# Side-chain replacements in a minibinder against a DUF2845 domain-containing protein

The target is a DUF2845 domain-containing protein from Eubacteriales.

Target sequence: MTYWGWLLVGIALLLTALSGTQTSLCQRMRSIPVYRGLTYWEVQQIAKAAPTSITPCGEDTIRRWVSGRYQIALRFNRYDVCLGVEEEIDG

Starting binder sequence: SPEEEEELEELEEILTEQLRPLGKILDILYKIADILKNRGGSGELIAIVEILEEIIEQRLEILHIEHRRVRERREENQ

Modelled complex:
Amino acid sequence: MTYWGWLLVGIALLLTALSGTQTSLCQRMRSIPVYRGLTYWEVQQIAKAAPTSITPCGEDTIRRWVSGRYQIALRFNRYDVCLGVEEEIDG
Amino acid sequence: SPEEEEELEELEEILTEQLRPLGKILDILYKIADILKNRGGSGELIAIVEILEEIIEQRLEILHIEHRRVRERREENQ
Repeated sequence: MTYWGWLLVGIALLLTALSGTQTSLCQRMRSIPVYRGLTYWEVQQIAKAAPTSITPCGEDTIRRWVSGRYQIALRFNRYDVCLGVEEEIDG
Repeated sequence: SPEEEEELEELEEILTEQLRPLGKILDILYKIADILKNRGGSGELIAIVEILEEIIEQRLEILHIEHRRVRERREENQ
């Protein structure tokens, strides 16, 4: 149980966490099962990013994520339940 | 029953109102972390923000289970 053993474990854990954060927004958002009625906070934890813009639409809310050329807008009802994809642009 | 549906609707509204502030806090934390990473902020500050993200995510996970149960019960009534 050496000091270098502890350092290596810490470095490995950090590198694993950094690798997880390198997944693109496009990959994460495309994995969302939009027809399952996910809540906003479930979508939020998949996205790991705040929406770029939030637009109220009556009782609904449209939340948009933008990263480079990729954009996706999801519509949520007044209970923050995802109703589906409002718009998706990849390109 | 109509009485059960009214109770479930009220409960879902209450749970949604409890979850919203946590979601807003997590959005802010994600934005702060992004700003720190893009501007070369200290690794220590980034780590602190990411720990706070984890804490809020855990709180959301606990509360969302009840919200999902209420939603499923309401869908059965429809």

All structures and binding outcomes described here are computed predictions, not measurements.

## Around target Arg78 and Ala50

The first variant changes binder Glu9 to Asp in helix 1 and Arg71 to Gln in helix 2, and is predicted to be damaging. The shorter Asp9 loses the salt bridge to target Arg78, as does binder Glu13. Gln71 still rests on target Val81 but gives up the hydrogen bond to the Gly37 backbone. Reach may matter at both positions.

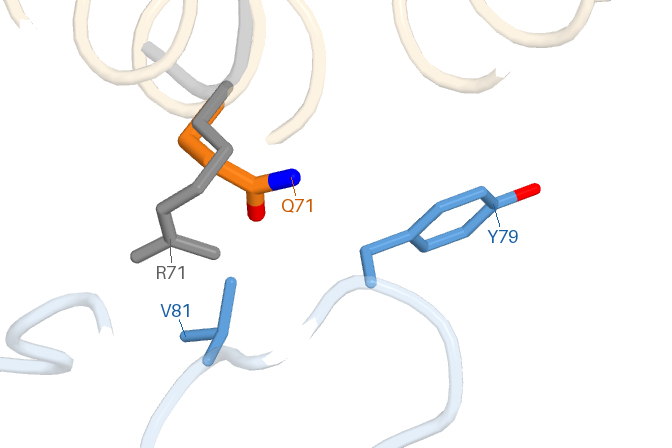
Arg71 to Gln near target Tyr79 and Val81, with the old side chain gray, the new one orange and target residues blue. The close-ups each come from a single predicted structure, whose polar contacts are dashed; some don't hold up in repeat predictions, and the text doesn't count them.

Replacing Lys24 with Ser and Lys31 with Ile, both in helix 1, comes out ahead in the prediction and gives a new incumbent, the best design so far. Position 24 makes no lasting target contact either way. Ile31 lies against target Ala50 as lysine did, perhaps suiting that nonpolar surface better, and binder His64 gains a hydrogen bond to target Thr39.

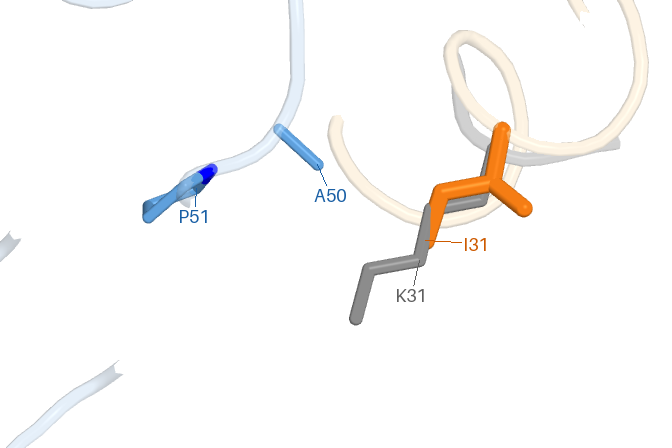
Lys31 to Ile beside target Ala50 and Pro51.

## Target Trp41 and the flanking contacts

Arg20 to Asn with Leu60 to Thr is predicted to be severely damaging, and the binder cannot be placed reliably. In the incumbent, Arg20 pairs with target Asp80 and hydrogen-bonds to the Arg78 backbone, while Leu60 covers target Trp41. Short, neutral, polar side chains probably serve neither role.

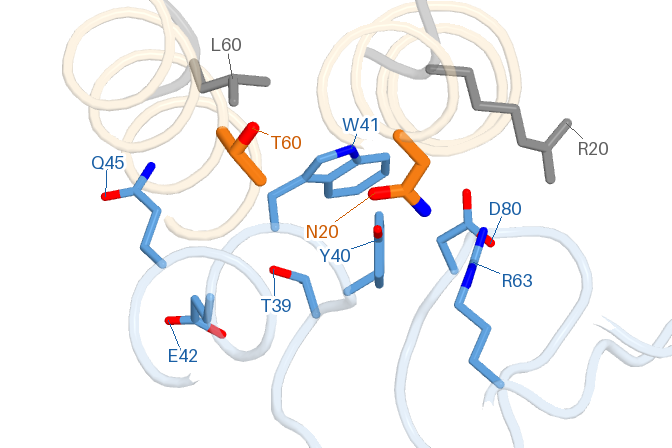
Arg20 to Asn and Leu60 to Thr, overlaid on the earlier pose near target Trp41 and Asp80.

The variant carrying Glu13 to Pro and Arg71 to Ala comes out behind in the prediction. Pro13 still touches target Tyr79, but both its salt bridge to Arg78 and that of binder Glu9 disappear, and proline may distort the helix. Ala71 only grazes target Val81 and cannot bond to Gly37.

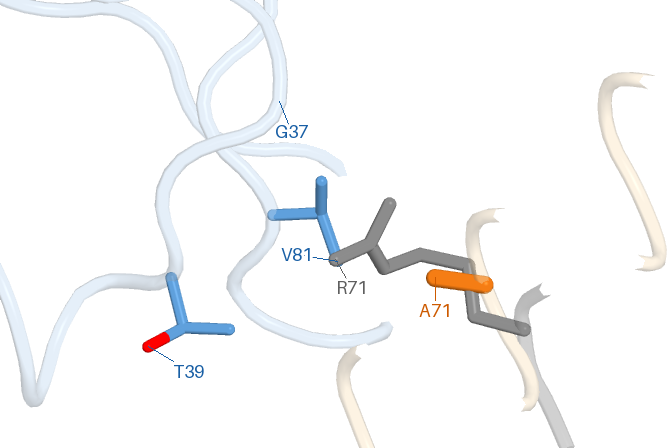
Arg71 to Ala near target Gly37, Thr39 and Val81.

Changing Glu12 to Tyr and Leu60 to Phe is predicted to be strongly damaging. The new rings keep the old partners, target Tyr79 and Trp41 respectively, although binder His64 loses its bond to target Thr39. Extra bulk may fit poorly, but the contacts hardly explain so large a decline.

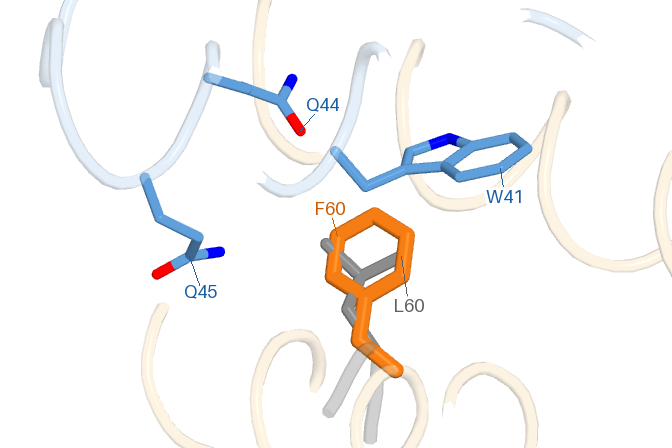
Leu60 to Phe near target Trp41, Gln44 and Gln45.

With Glu57 to Leu and Arg74 to Val in helix 2, the design comes out far behind in the prediction. Leu57 stays against target Gln45 but cannot form the salt bridge to Lys48, and Val74 lacks arginine's hydrogen bond to target Tyr79. Either lost polar contact could be responsible.

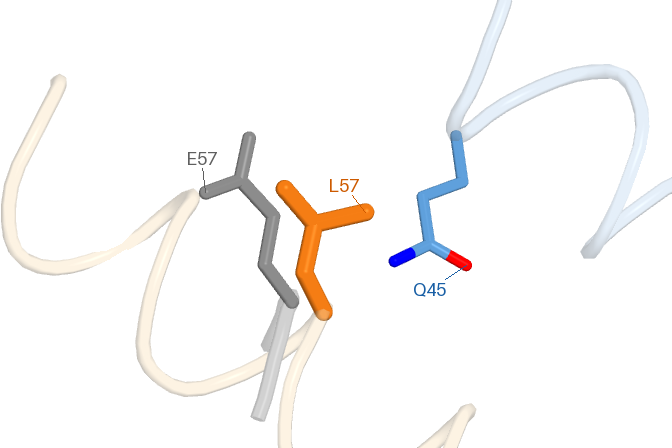
Glu57 to Leu beside target Gln45.

Leu19 to Pro together with Ile31 to Leu is also predicted to be severely damaging, leaving no dependable binding mode. The incumbent's Leu19 meets target Trp41 through both its side chain and a backbone hydrogen bond. A mid-helix proline seems a likelier cause than the conservative change beside target Ala50, though the two are not separated.

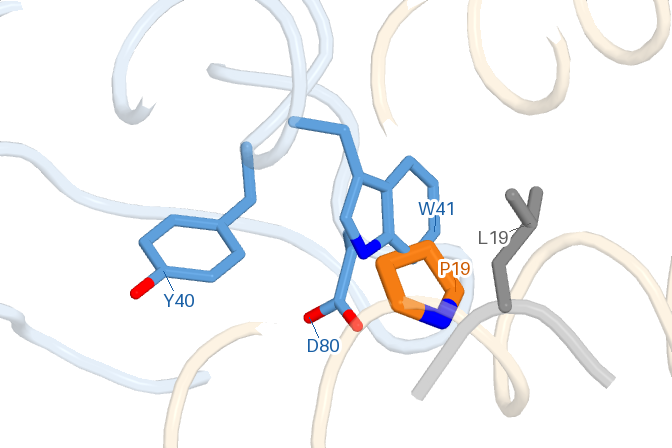
Leu19 to Pro, overlaid on the earlier pose near target Tyr40, Trp41 and Asp80.

## Target Glu42, Gln44 and Asp80

Glu6 to Arg with Arg68 to Lys is predicted to be advantageous, and this variant becomes the incumbent. Position 6 stays clear of the target. Lys68 retains the salt bridge to target Glu42 and now also nestles against Thr39 and Glu42, suggesting a closer fit with the same charge.

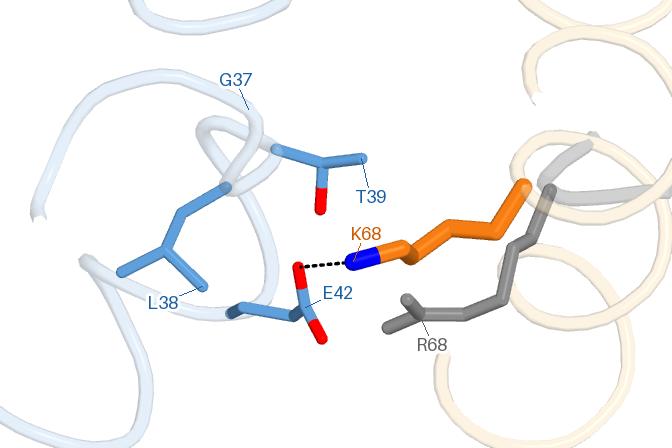
Arg68 to Lys near target Thr39 and Glu42.

Replacing Leu26 with Phe and Tyr30 with Asp comes out far behind in the prediction, with no credible placement. Both original residues lean on target Gln44, and Tyr30 extends across Lys48 and Ala49. Aspartate probably cannot cover this surface, while phenylalanine may crowd it.

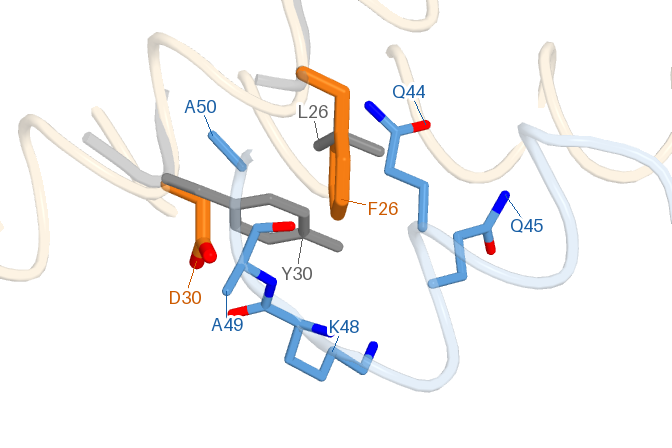
Leu26 to Phe and Tyr30 to Asp, overlaid on the earlier pose near target Gln44, Lys48 and Ala49.

The combination of Arg20 to Gln and Arg71 to Ile is predicted to be strongly damaging, and the binder's position is again uncertain. Arg71 only brushes target Val81 in this incumbent, so suspicion falls on position 20, where glutamine, like asparagine, lacks the charge to pair with target Asp80.

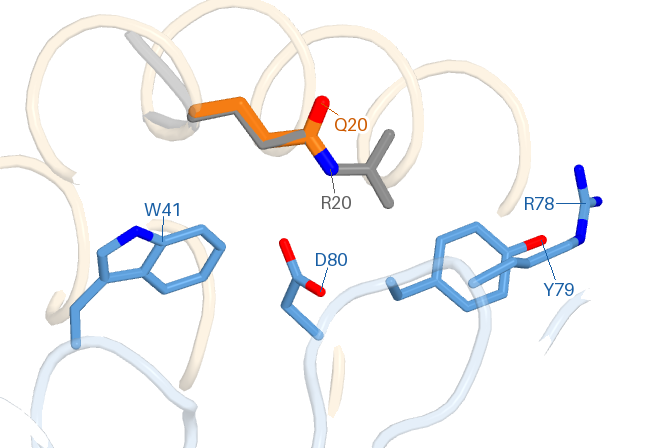
Arg20 to Gln, overlaid on the earlier pose near target Arg78, Tyr79 and Asp80.

## Target Tyr40, Trp41 and Tyr79

Gly23 to Asn with His67 to Phe is predicted to be tolerated, and the incumbent stands. Asn23 keeps the backbone hydrogen bond to target Gln44 and adds contact with Tyr40. Phe67 trades target Trp41 and a bond to the Tyr79 backbone for packing against Thr39, Tyr79 and Val81. Binder Leu19 also leaves Trp41, so gains and losses may cancel.

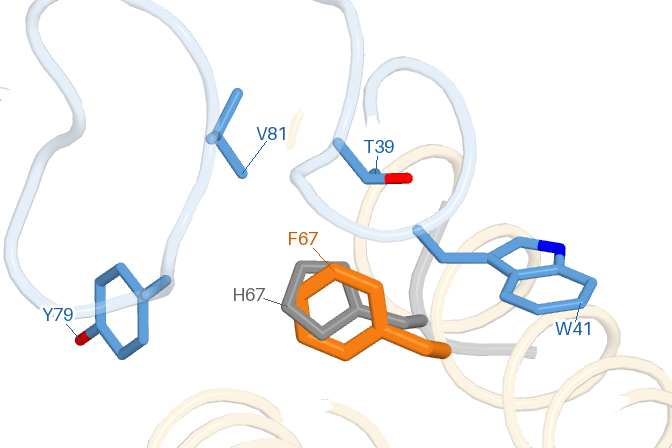
His67 to Phe among target Thr39, Trp41, Tyr79 and Val81.

Glu12 to Met and Gly23 to Thr come out level in the prediction and are not carried forward. Met12 lies on target Tyr79 as glutamate did, and Thr23 touches target Tyr40 and Gln44 while keeping its backbone bond. Target Trp41 exchanges binder Leu19 and His67 for Glu61 and His64. Position 23 apparently has room for a modest side chain.

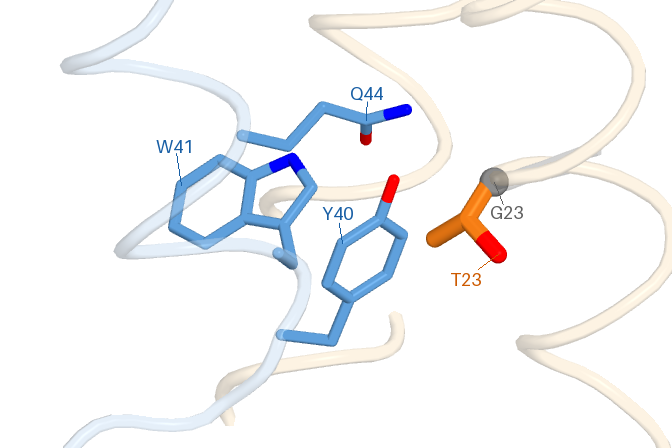
Gly23 to Thr beside target Tyr40, Trp41 and Gln44.

## From target Thr39 to Lys48

Tyr30 to Trp paired with Arg74 to Val is predicted to be severely damaging and yields no trustworthy arrangement. The larger ring may sit poorly on target Gln44, Lys48 and Ala49, and valine again cannot hydrogen-bond to target Tyr79.

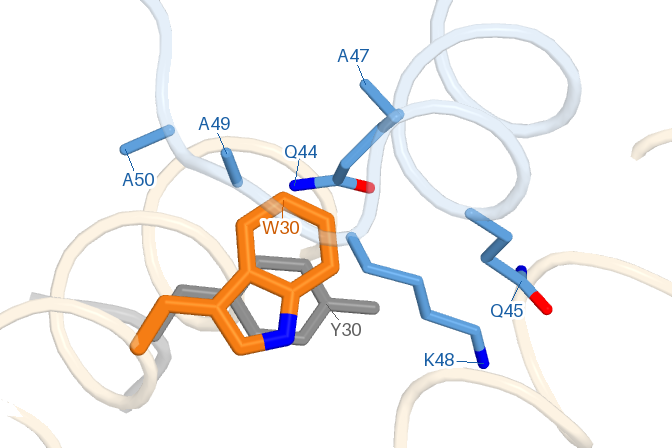
Tyr30 to Trp, overlaid on the earlier pose near target Gln44, Lys48 and Ala49.

In helix 2, Glu61 to Ala with His64 to Asn comes out ahead in the prediction and supplies the next incumbent. Position 61 has no persistent contact before or after. Whereas His64 by this stage only rests on target Glu42, Asn64 packs against and hydrogen-bonds to both Thr39 and Glu42. Its compact amide plausibly suits this polar patch, even though binder His67 slips off target Trp41.

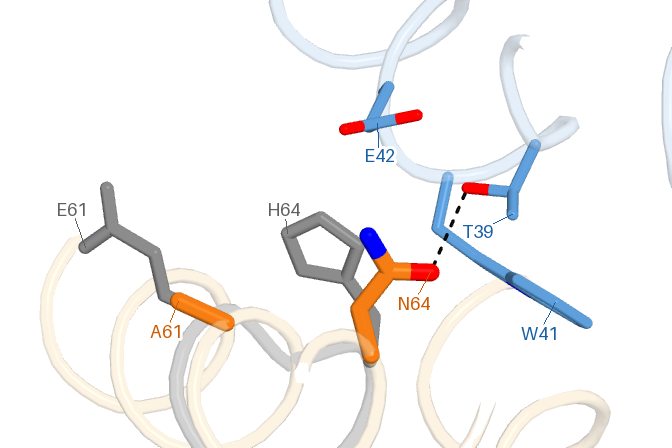
Glu61 to Ala and His64 to Asn near target Thr39, Trp41 and Glu42.

Changing Ile28 to Asp and Glu57 to Asn is predicted to be strongly damaging. Asn57 gains a hydrogen bond to target Gln45 but, like leucine earlier, forfeits the salt bridge to Lys48. Position 28 does not engage the target, although aspartate there might destabilize the binder's own fold.

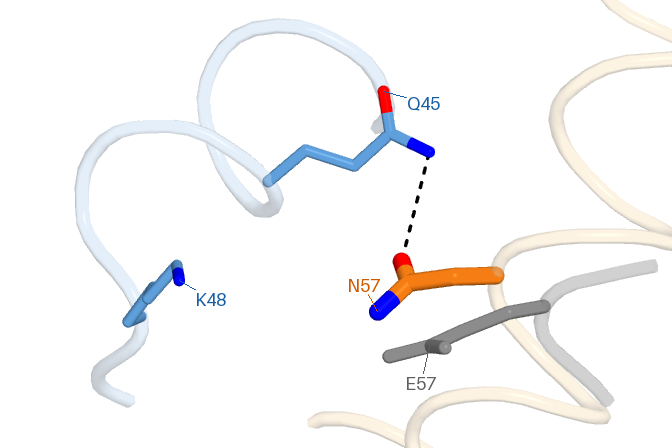
Glu57 to Asn near target Gln45 and Lys48.

Glu13 to Trp with Tyr30 to Trp comes out far behind in the prediction. Trp30 keeps tyrosine's partners, and Trp13 lies against target Arg78 and Tyr79. However, the salt bridges from binder positions 9 and 13 to Arg78, and from Glu57 to target Lys48, all vanish. Aromatic packing seems a poor substitute for them.

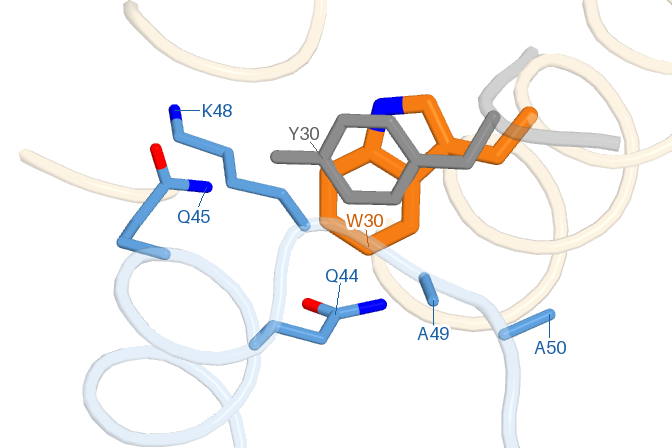
Tyr30 to Trp against target Gln44, Lys48 and Ala49.

## The assembled interface

The best design carries Arg6, Ser24, Ile31, Ala61, Asn64 and Lys68. It comes out far ahead of the starting binder in the prediction, with a confidently modelled interface.

Final binder sequence: SPEEERELEELEEILTEQLRPLGSILDILYIIADILKNRGGSGELIAIVEILEEIIEQRLAILNIEHKRVRERREENQ

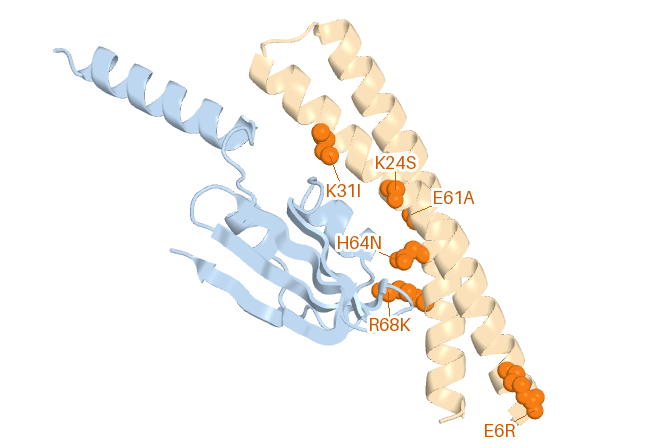
The final complex, with the target pale blue, the binder pale orange and side chains that differ from the start as orange spheres.

Because replacements come in pairs, preferences at single positions remain inferences. The predictions favor complementary charges: binder Glu9 and Glu13 for target Arg78, Arg20 for Asp80, Glu57 for Lys48, and Lys68 for Glu42. They also favor nonpolar coverage, with binder Leu19 and Leu60 on target Trp41, Leu26 and Tyr30 along Gln44, and Ile31 on Ala50.

Hydrogen bonds complete the modelled interface: binder Asn64 to target Thr39 and Glu42, Arg71 to the Gly37 backbone, Arg74 to Tyr79, and the untested Asp27 to Tyr40 and Gln44. Binder positions 12, 23 and 67 appear to allow some variation. The predictions argue against shortening or neutralizing the salt-bridging residues, placing proline in helix 1, enlarging the side chains at 26, 30 and 60, or putting small polar residues at 30 and 60.